Student: The target is sirohydrochlorin cobaltochelatase from Candidatus Methanoliparales, possibly a single domain of it: MDEDIGLLIVGHGSSLKYNKELVKSAASEFSEEFENVEVGFLNLQEPKIKDGIDKLLEKGVSKIVVFPLFLARGVHTLKDIPRELGLEDGESKGKIKFDGREVDIFYARPIENDKRLAEIALDRIKEAMP

The starting antibody Fv, numbered sequentially along its heavy (H:) and light (L:) chains, is: VH: QVQLQESGAEVMKPGASVKISCKATGYFFKFFDIEWMKQRPGGGLEYIGEIDLENQQPYYNEKFKGKATFTADTSSNTAYMQLSSLTSEDSAVYYCARSLVGFDYWGQGTTLTVSS VL: DIELTQSPATLSVTPGDSVSLSCRASQSVWQVLHWYQQKSHEPPRLLIKYYKPAESGIPSRFSGSGSGTDFTLSINSVETEDFGMYFCGQNIQYLGTFGGGTKLEIK

A model of the two together, with the target as the first chain:
Amino acid sequence: MDEDIGLLIVGHGSSLKYNKELVKSAASEFSEEFENVEVGFLNLQEPKIKDGIDKLLEKGVSKIVVFPLFLARGVHTLKDIPRELGLEDGESKGKIKFDGREVDIFYARPIENDKRLAEIALDRIKEAMP
Amino acid sequence: QVQLQESGAEVMKPGASVKISCKATGYFFKFFDIEWMKQRPGGGLEYIGEIDLENQQPYYNEKFKGKATFTADTSSNTAYMQLSSLTSEDSAVYYCARSLVGFDYWGQGTTLTVSS
Amino acid sequence: DIELTQSPATLSVTPGDSVSLSCRASQSVWQVLHWYQQKSHEPPRLLIKYYKPAESGIPSRFSGSGSGTDFTLSINSVETEDFGMYFCGQNIQYLGTFGGGTKLEIK
Repeated sequence: MDEDIGLLIVGHGSSLKYNKELVKSAASEFSEEFENVEVGFLNLQEPKIKDGIDKLLEKGVSKIVVFPLFLARGVHTLKDIPRELGLEDGESKGKIKFDGREVDIFYARPIENDKRLAEIALDRIKEAMP
Repeated sequence: QVQLQESGAEVMKPGASVKISCKATGYFFKFFDIEWMKQRPGGGLEYIGEIDLENQQPYYNEKFKGKATFTADTSSNTAYMQLSSLTSEDSAVYYCARSLVGFDYWGQGTTLTVSS
Repeated sequence: DIELTQSPATLSVTPGDSVSLSCRASQSVWQVLHWYQQKSHEPPRLLIKYYKPAESGIPSRFSGSGSGTDFTLSINSVETEDFGMYFCGQNIQYLGTFGGGTKLEIK
């Protein structure tokens, strides 16, 4: 894997433990493929998105791919998270400064519509059926 | 192979302090919380608290505030629990466990005996 | 705090019997309740997470069910290796709780 690239997994955050556990579980799986993986939360929980970026920059990466672990596009994925990243409205990438350190940000789409999501959901539906 | 290895059994006098270690291998330590439990002979499991290893933020059951202190050393993948001001009521087996959707891996337990 | 009440405290059975262990939560934990098995002189192990076996190595005779506040661990045809303590547990917030346990013993 490219050691110059960092991966930031972003969750919504919750007063319950489950969102944090989901995001950390995903980050753990991705760490088998990426050298530099961190997590960040938009609301209610630490670490914050900027804390995750700081940790990646301390590791010396010049590129950060940000993946929002959300099912669909919405206000958070279209506005709140890009704002925390320093991206211009509507942009999915940019060269950004964090505390004088420059990094290329690449903002991924959320999960959205995918047959694999439907397959997972169908398993859950079958488990609930009488 | 996920494994949690606790430090060995301890025999302590009342008023002393003890530090129990929990060394993790086989997984990415920082992404899982470490939980701590107490079990007296013939008794049920008591939840002491947990430490979030991403930021080393501890959370304590109210009953154990001031008694237990959690720390971690991420360079050695080891979590620690210190118990202070020991009394005979602290005599128990102490477990650490990894937390992700339940407590899926447990240490072997550390027996603490507090006697005069 | 979410209190978990297990019943019965002790269940005496003959190998081959089928049994059910109960756990009641003081408030809804949705379906996020776990079951742990503890044999003598061993640490607990996660047996059922939610309503499913924790790992593929868990015998199919163990199953979990329940909703809201009432949960059941079922053991179909108890084997001699199944005797021991069973705890329910939840950790939907940062501070989890355990039930008082059910001892499964030979009759």

Tutor: All the structures and binding outcomes here come from computation, not measurement.

Student: What does H:p.Phe28Ile/H:p.Leu100Phe/L:p.Asn91Gly do?

Tutor: These sit in CDR-H1, CDR-H3 and CDR-L3, and their original contacts are unknown because the starting design has no reliable placement on the target. The variant is inferior by the score. Its placement is also uncertain, so contacts cannot explain the result. The starting design remains the template, the best so far, on which each variant is built.

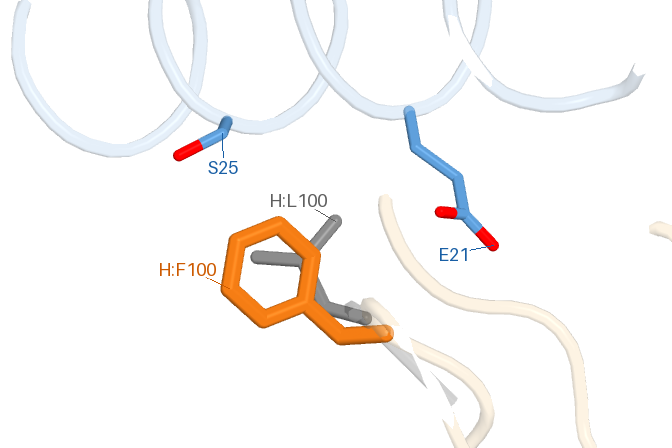
H:p.Leu100Phe near target Glu21 and Ser25, with the old side chain gray, the new one orange and target residues blue. Only one of the repeated predictions is pictured each time, with dashes for its possible hydrogen bonds; the text goes by what most predictions agree on, which may be fewer bonds.

Student: What about H:p.Val101Phe alone?

Tutor: H:Val101, in CDR-H3, likewise has no contacts we can trust. The mutation is expected to enhance affinity greatly, and this becomes the template. H:Phe101 rests against target Tyr18, Glu21 and Leu22, and its backbone hydrogen-bonds to Glu21. The ring probably covers a helical patch that valine is too short to fill, anchoring the antibody.

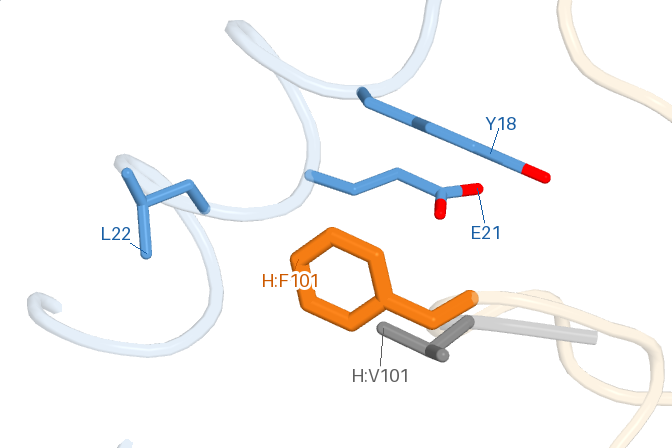
H:p.Val101Phe with target Tyr18, Glu21 and Leu22.

Student: How does H:p.Glu54Leu/H:p.Leu100Asn fare?

Tutor: H:Glu54, in CDR-H2, lies against target Lys24 and makes a backbone hydrogen bond to Lys55, but sits near the like-charged Glu38. H:Leu100 only grazes target Glu21 and Ser25. This variant is far superior by the score, and both mutations carry forward. H:Leu54 keeps the Lys24 and Lys55 contacts and adds target Val39, while H:Asp33 gains a salt bridge to Lys24. H:Asn100 remains marginal. Trading charge repulsion for hydrophobic contact is the likely benefit, though neither mutation is tested alone.

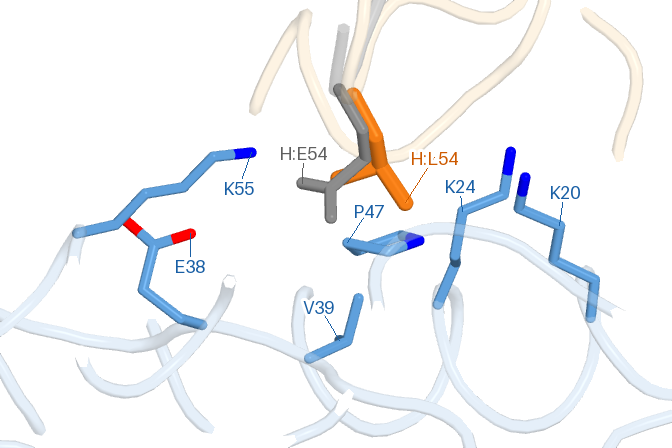
H:p.Glu54Leu with target Lys20, Lys24, Glu38, Val39, Pro47 and Lys55.

Student: And H:p.Asp33Arg/H:p.Ser99Ala/L:p.Tyr50Lys?

Tutor: H:Asp33, in CDR-H1, forms salt bridges with target Lys17 and Lys24, although Glu21 is close. H:Ser99, in CDR-H3, hydrogen-bonds to Lys17 and Glu21. L:Tyr50, in CDR-L2, has no lasting contact. The combination is expected to reduce affinity sharply and is dropped. H:Arg33 pairs with Glu21 but faces both lysines, H:Ala99 loses the hydrogen bonds, and H:Glu35 loses its bridge to Lys17. L:Lys50 stays clear of the target. The lysines seem to need acidic partners.

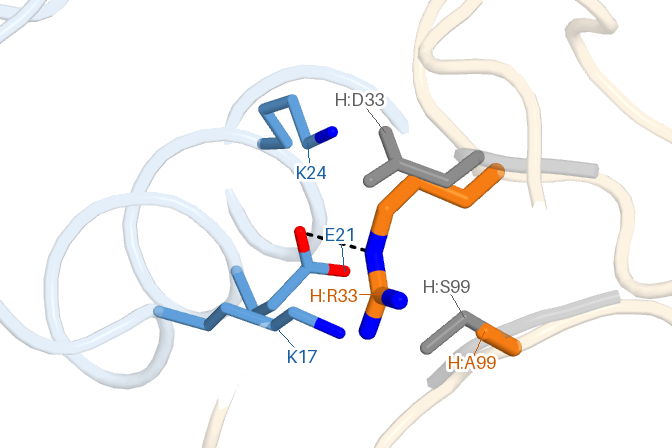
H:p.Asp33Arg/H:p.Ser99Ala with target Lys17, Glu21 and Lys24.

Student: Does L:p.Ile92Leu matter?

Tutor: L:Ile92, in CDR-L3, shares a backbone-to-backbone hydrogen bond with target Lys17. Predicted affinity is essentially unchanged, so the template stays. Leucine keeps that bond and adds contact with target Leu16 and Tyr18, apparently to little effect.

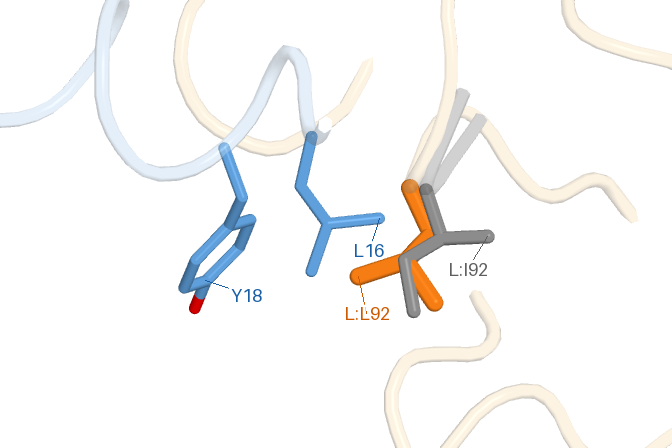
L:p.Ile92Leu with target Leu16 and Tyr18.

Student: What happens with H:p.Phe32Leu/H:p.Ser99Lys?

Tutor: H:Phe32, in CDR-H1, touches target Ser28, and H:Ser99 has its hydrogen bonds to Lys17 and Glu21. By the score, the pair is far inferior, and it is set aside. H:Leu32 still reaches Ser28. H:Lys99 bridges to Glu21 but brings positive charge beside Lys17, which loses its salt bridges to H:Asp33, H:Glu35 and H:Glu50. Disrupting that cluster probably outweighs the new contacts.

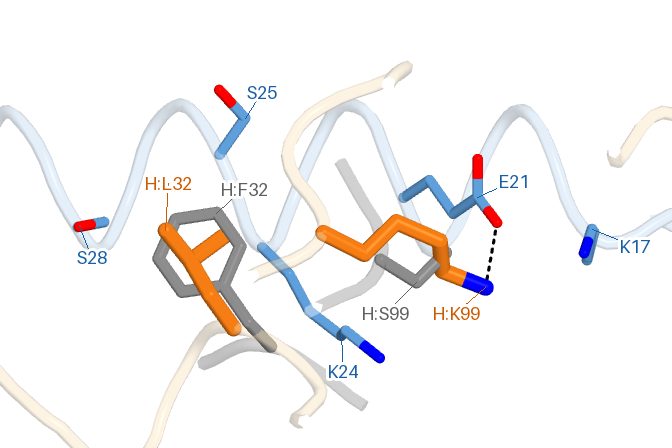
H:p.Phe32Leu/H:p.Ser99Lys with target Lys17, Glu21, Lys24, Ser25 and Ser28.

Student: How about H:p.Asn55Ser/L:p.Gln93Tyr/L:p.Tyr94Asp?

Tutor: H:Asn55, in CDR-H2, brushes target Glu46. In CDR-L3, L:Gln93 skims target Leu16 and Lys17, and L:Tyr94 leans on Lys17. Together the mutations are expected to enhance affinity, and all three enter the template. H:Ser55 settles against Glu46, L:Tyr93 covers Leu16, and L:Asp94 forms a salt bridge with target Lys20, though H:Ser99 loses its bond to Lys17. An acid facing a lysine and a ring on a leucine are both plausible gains, but their shares cannot be separated.

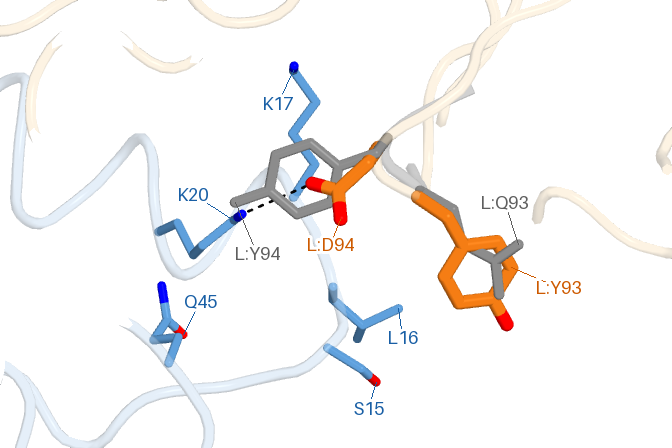
L:p.Gln93Tyr/L:p.Tyr94Asp with target Ser15, Leu16, Lys17, Lys20 and Gln45.

Student: What is the effect of H:p.Phe31Trp/L:p.Tyr50Arg?

Tutor: H:Phe31, in CDR-H1, nestles between a target helix and strand, touching Lys24, Ala27, Ser28, Val37 and Val39. L:Tyr50 has only slight contact with target Tyr18. The variant is inferior by the score and is not kept. H:Trp31 adds contact with Glu38 and a hydrogen bond to Ser31, but H:Lys30 loses its hydrogen bond to the Val37 backbone, and H:Leu54 comes off Lys24 and Val39. The larger ring may displace its neighbors. L:Arg50 remains peripheral, yet could also contribute.

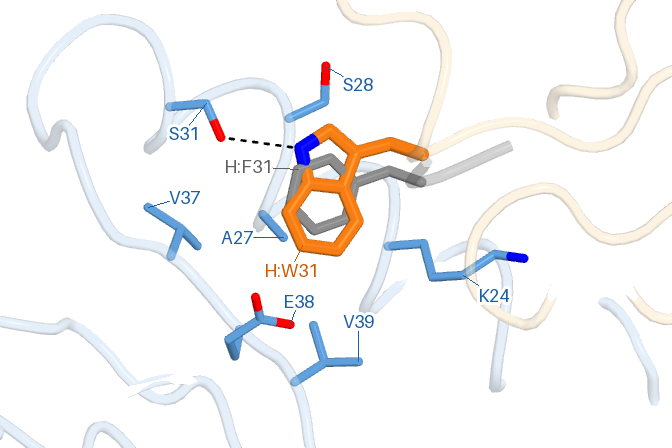
H:p.Phe31Trp with target Lys24, Ala27, Ser28, Ser31, Val37, Glu38 and Val39.

Student: And H:p.Phe28Leu/L:p.Val29Ile/L:p.Asn91Asp?

Tutor: H:Phe28 lies across target Ser31 and Glu32, L:Val29 in CDR-L1 makes no persistent contact, and L:Asn91 rests on target Lys17. This set is expected to reduce affinity, so the template holds. H:Leu28 hardly reaches the helix, H:Lys30 and H:Phe31 lose target Val37, and L:Ile29 stays out of contact. L:Asp91 hydrogen-bonds to Tyr18 and bridges to Lys17, while H:Asp33 loses its own bridge there. A looser CDR-H1 is a plausible cause.

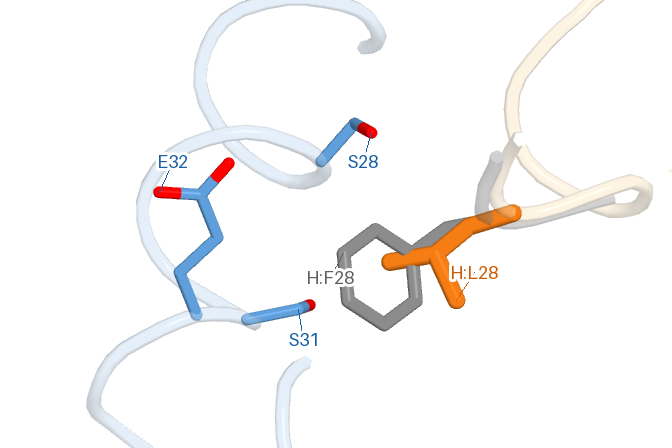
H:p.Phe28Leu with target Ser28, Ser31 and Glu32.

Student: What comes of H:p.Ser99His/H:p.Phe101Arg/L:p.Tyr51Arg?

Tutor: H:Ser99 hydrogen-bonds to target Glu21, and H:Phe101 covers Tyr18, Glu21 and Leu22. L:Tyr51, in CDR-L2, touches and hydrogen-bonds to target Glu127. A large reduction in affinity is expected, and the variant is discarded. H:His99 keeps the bond to Glu21, but neither arginine holds on to the target. Given its earlier effect alone, H:Phe101 is probably the costliest loss.

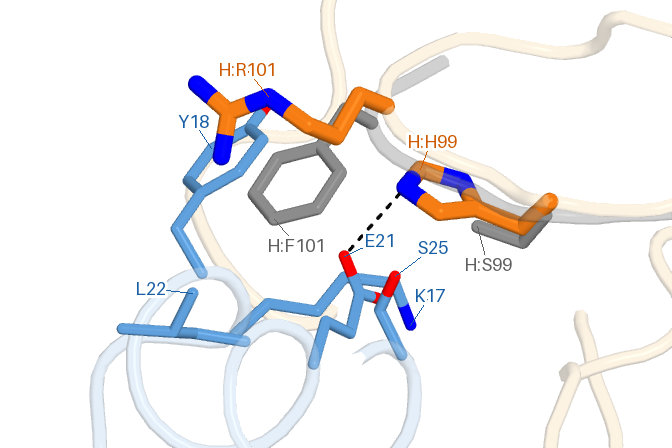
H:p.Ser99His/H:p.Phe101Arg with target Lys17, Tyr18, Glu21, Leu22 and Ser25.

Student: How does H:p.Glu35Gln/H:p.Leu54Tyr/L:p.Val32Ala compare?

Tutor: H:Glu35, in CDR-H1, bridges to target Lys17. H:Leu54 touches target Lys24, Val39 and Pro47, with its backbone bond to Lys55. L:Val32, in CDR-L1, meets target Tyr18. The score marks this variant as far inferior, and the template stands. Neutral H:Gln35 scarcely contacts Lys17. H:Tyr54 hydrogen-bonds to Glu38 and the Val39 backbone, and L:Ala32 still meets Tyr18, but H:Asp33 loses its bridge to Lys24 and L:Tyr51 its bond to Glu127. The lost charge pairs may be responsible, though no mutation is isolated.

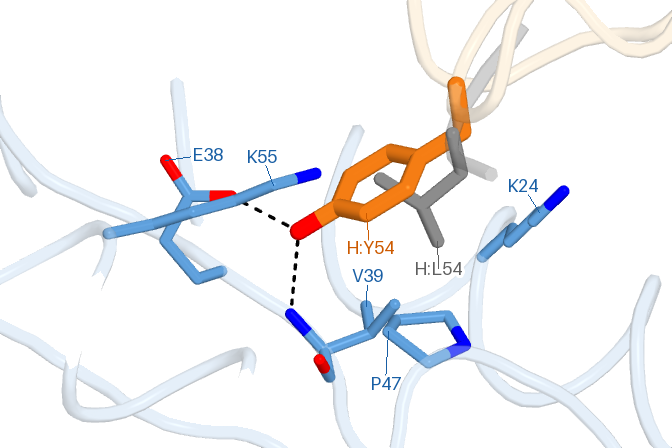
H:p.Leu54Tyr with target Lys24, Glu38, Val39, Pro47 and Lys55.

Student: What about H:p.Gln56Met/L:p.Asn91Asp?

Tutor: H:Gln56, in CDR-H2, has no regular target contact, and L:Asn91 rests on target Lys17. The variant is level with the template by the score and is not adopted. H:Met56 makes no lasting contact either. L:Asp91 touches and hydrogen-bonds to Tyr18, while H:Asp33 again loses its bridge to Lys17, so gains and losses may cancel. This suggests that the earlier L:Asp91 variant suffers mainly from its other mutations.

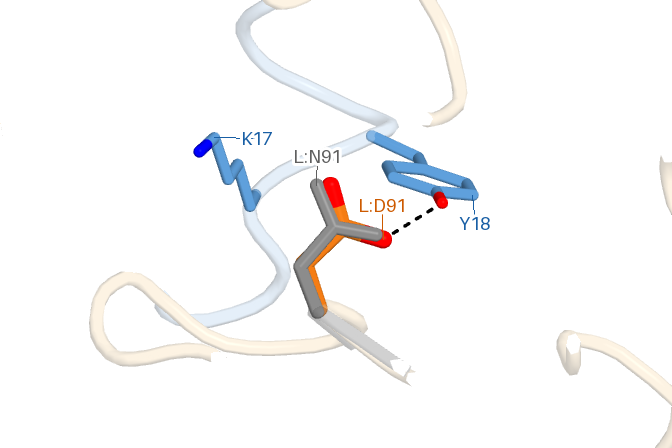
L:p.Asn91Asp with target Lys17 and Tyr18.

Student: And H:p.Phe31Tyr/H:p.Glu50Asp/L:p.Tyr50Arg?

Tutor: H:Phe31 occupies its site between helix and strand, H:Glu50 in CDR-H2 bridges to target Lys17, and L:Tyr50 grazes target Tyr18. These mutations are expected to reduce affinity and are left behind. H:Tyr31 hydrogen-bonds to target Ser31 and the Val37 backbone but gives up nonpolar contact with Val37 and Val39. H:Asp50 keeps the bridge, L:Arg50 stays marginal, and L:Tyr51 loses its bond to Glu127. A hydroxyl may suit the valine patch poorly, but both position 31 variants carry L:Arg50, so the blame is uncertain.

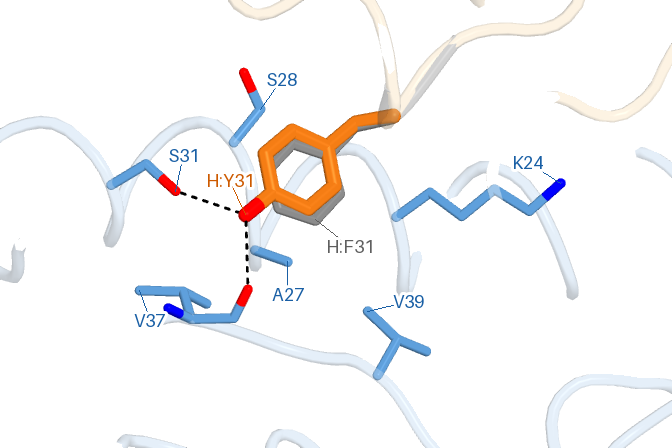
H:p.Phe31Tyr with target Lys24, Ala27, Ser28, Ser31, Val37 and Val39.

Student: What does L:p.Ile92Leu do on the present template?

Tutor: L:Ile92 now touches target Leu16 as well as bonding to the Lys17 backbone. No real change in affinity is expected, and isoleucine stays. Leucine preserves both contacts, and L:His34 picks up target Tyr18. The backbone bond is probably indifferent to which isomer supplies it.

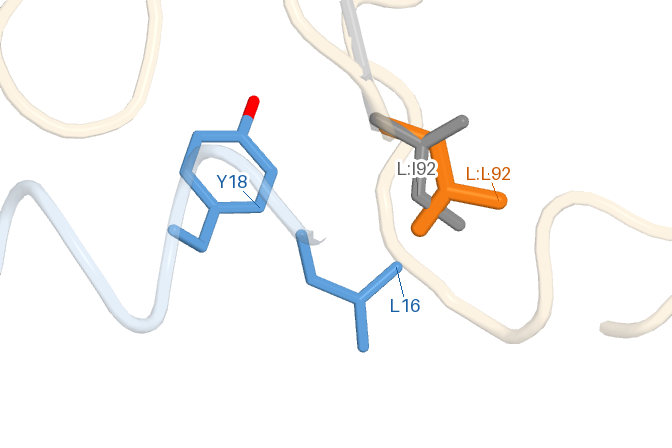
L:p.Ile92Leu with target Leu16 and Tyr18.

Student: Which design is best overall?

Tutor: The one carrying H:p.Glu54Leu/H:p.Asn55Ser/H:p.Leu100Asn/H:p.Val101Phe/L:p.Gln93Tyr/L:p.Tyr94Asp. It is far superior to the start by the score, and its interface is predicted with confidence. Its sequence is: VH: QVQLQESGAEVMKPGASVKISCKATGYFFKFFDIEWMKQRPGGGLEYIGEIDLLSQQPYYNEKFKGKATFTADTSSNTAYMQLSSLTSEDSAVYYCARSNFGFDYWGQGTTLTVSS VL: DIELTQSPATLSVTPGDSVSLSCRASQSVWQVLHWYQQKSHEPPRLLIKYYKPAESGIPSRFSGSGSGTDFTLSINSVETEDFGMYFCGQNIYDLGTFGGGTKLEIK

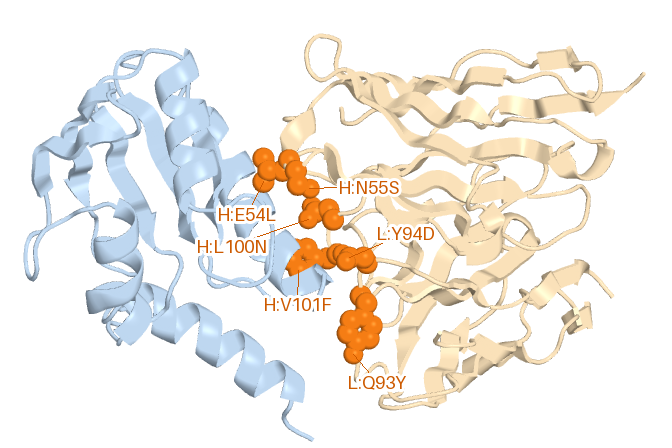
The final complex, with the target pale blue, the binder pale orange and side chains that differ from the start as orange spheres.

Student: So what does this target want from a binder?

Tutor: The predictions favor hydrophobic anchors around an acidic center. The clearest anchor is H:Phe101, on target Tyr18, Glu21 and Leu22. With less direct evidence, they favor H:Phe31 and H:Leu54 near target Val39, H:Phe28 over Ser31 and Glu32, and L:Tyr93 on Leu16.

The target's lysines are matched by acids: H:Asp33, H:Glu35 and H:Glu50 for Lys17, H:Asp33 and H:Asp52 for Lys24, and L:Asp94 for Lys20. Small, polar H:Ser99 serves target Glu21. At the edges, H:Lys30 pairs with target Glu38, while L:Tyr51 and L:Lys52 engage Glu127. L:Ile92 supplies a backbone bond that leucine makes equally well.

The predictions argue against positive charge at H:33 or H:99, neutralizing H:Glu35, an acid at H:54, and removing the H:101 ring. They also lean against larger or more polar rings at H:31 and H:54. These warnings come from combined mutations, but they share a lesson: a new hydrogen bond or salt bridge is a poor trade when it unsettles the contacts around it.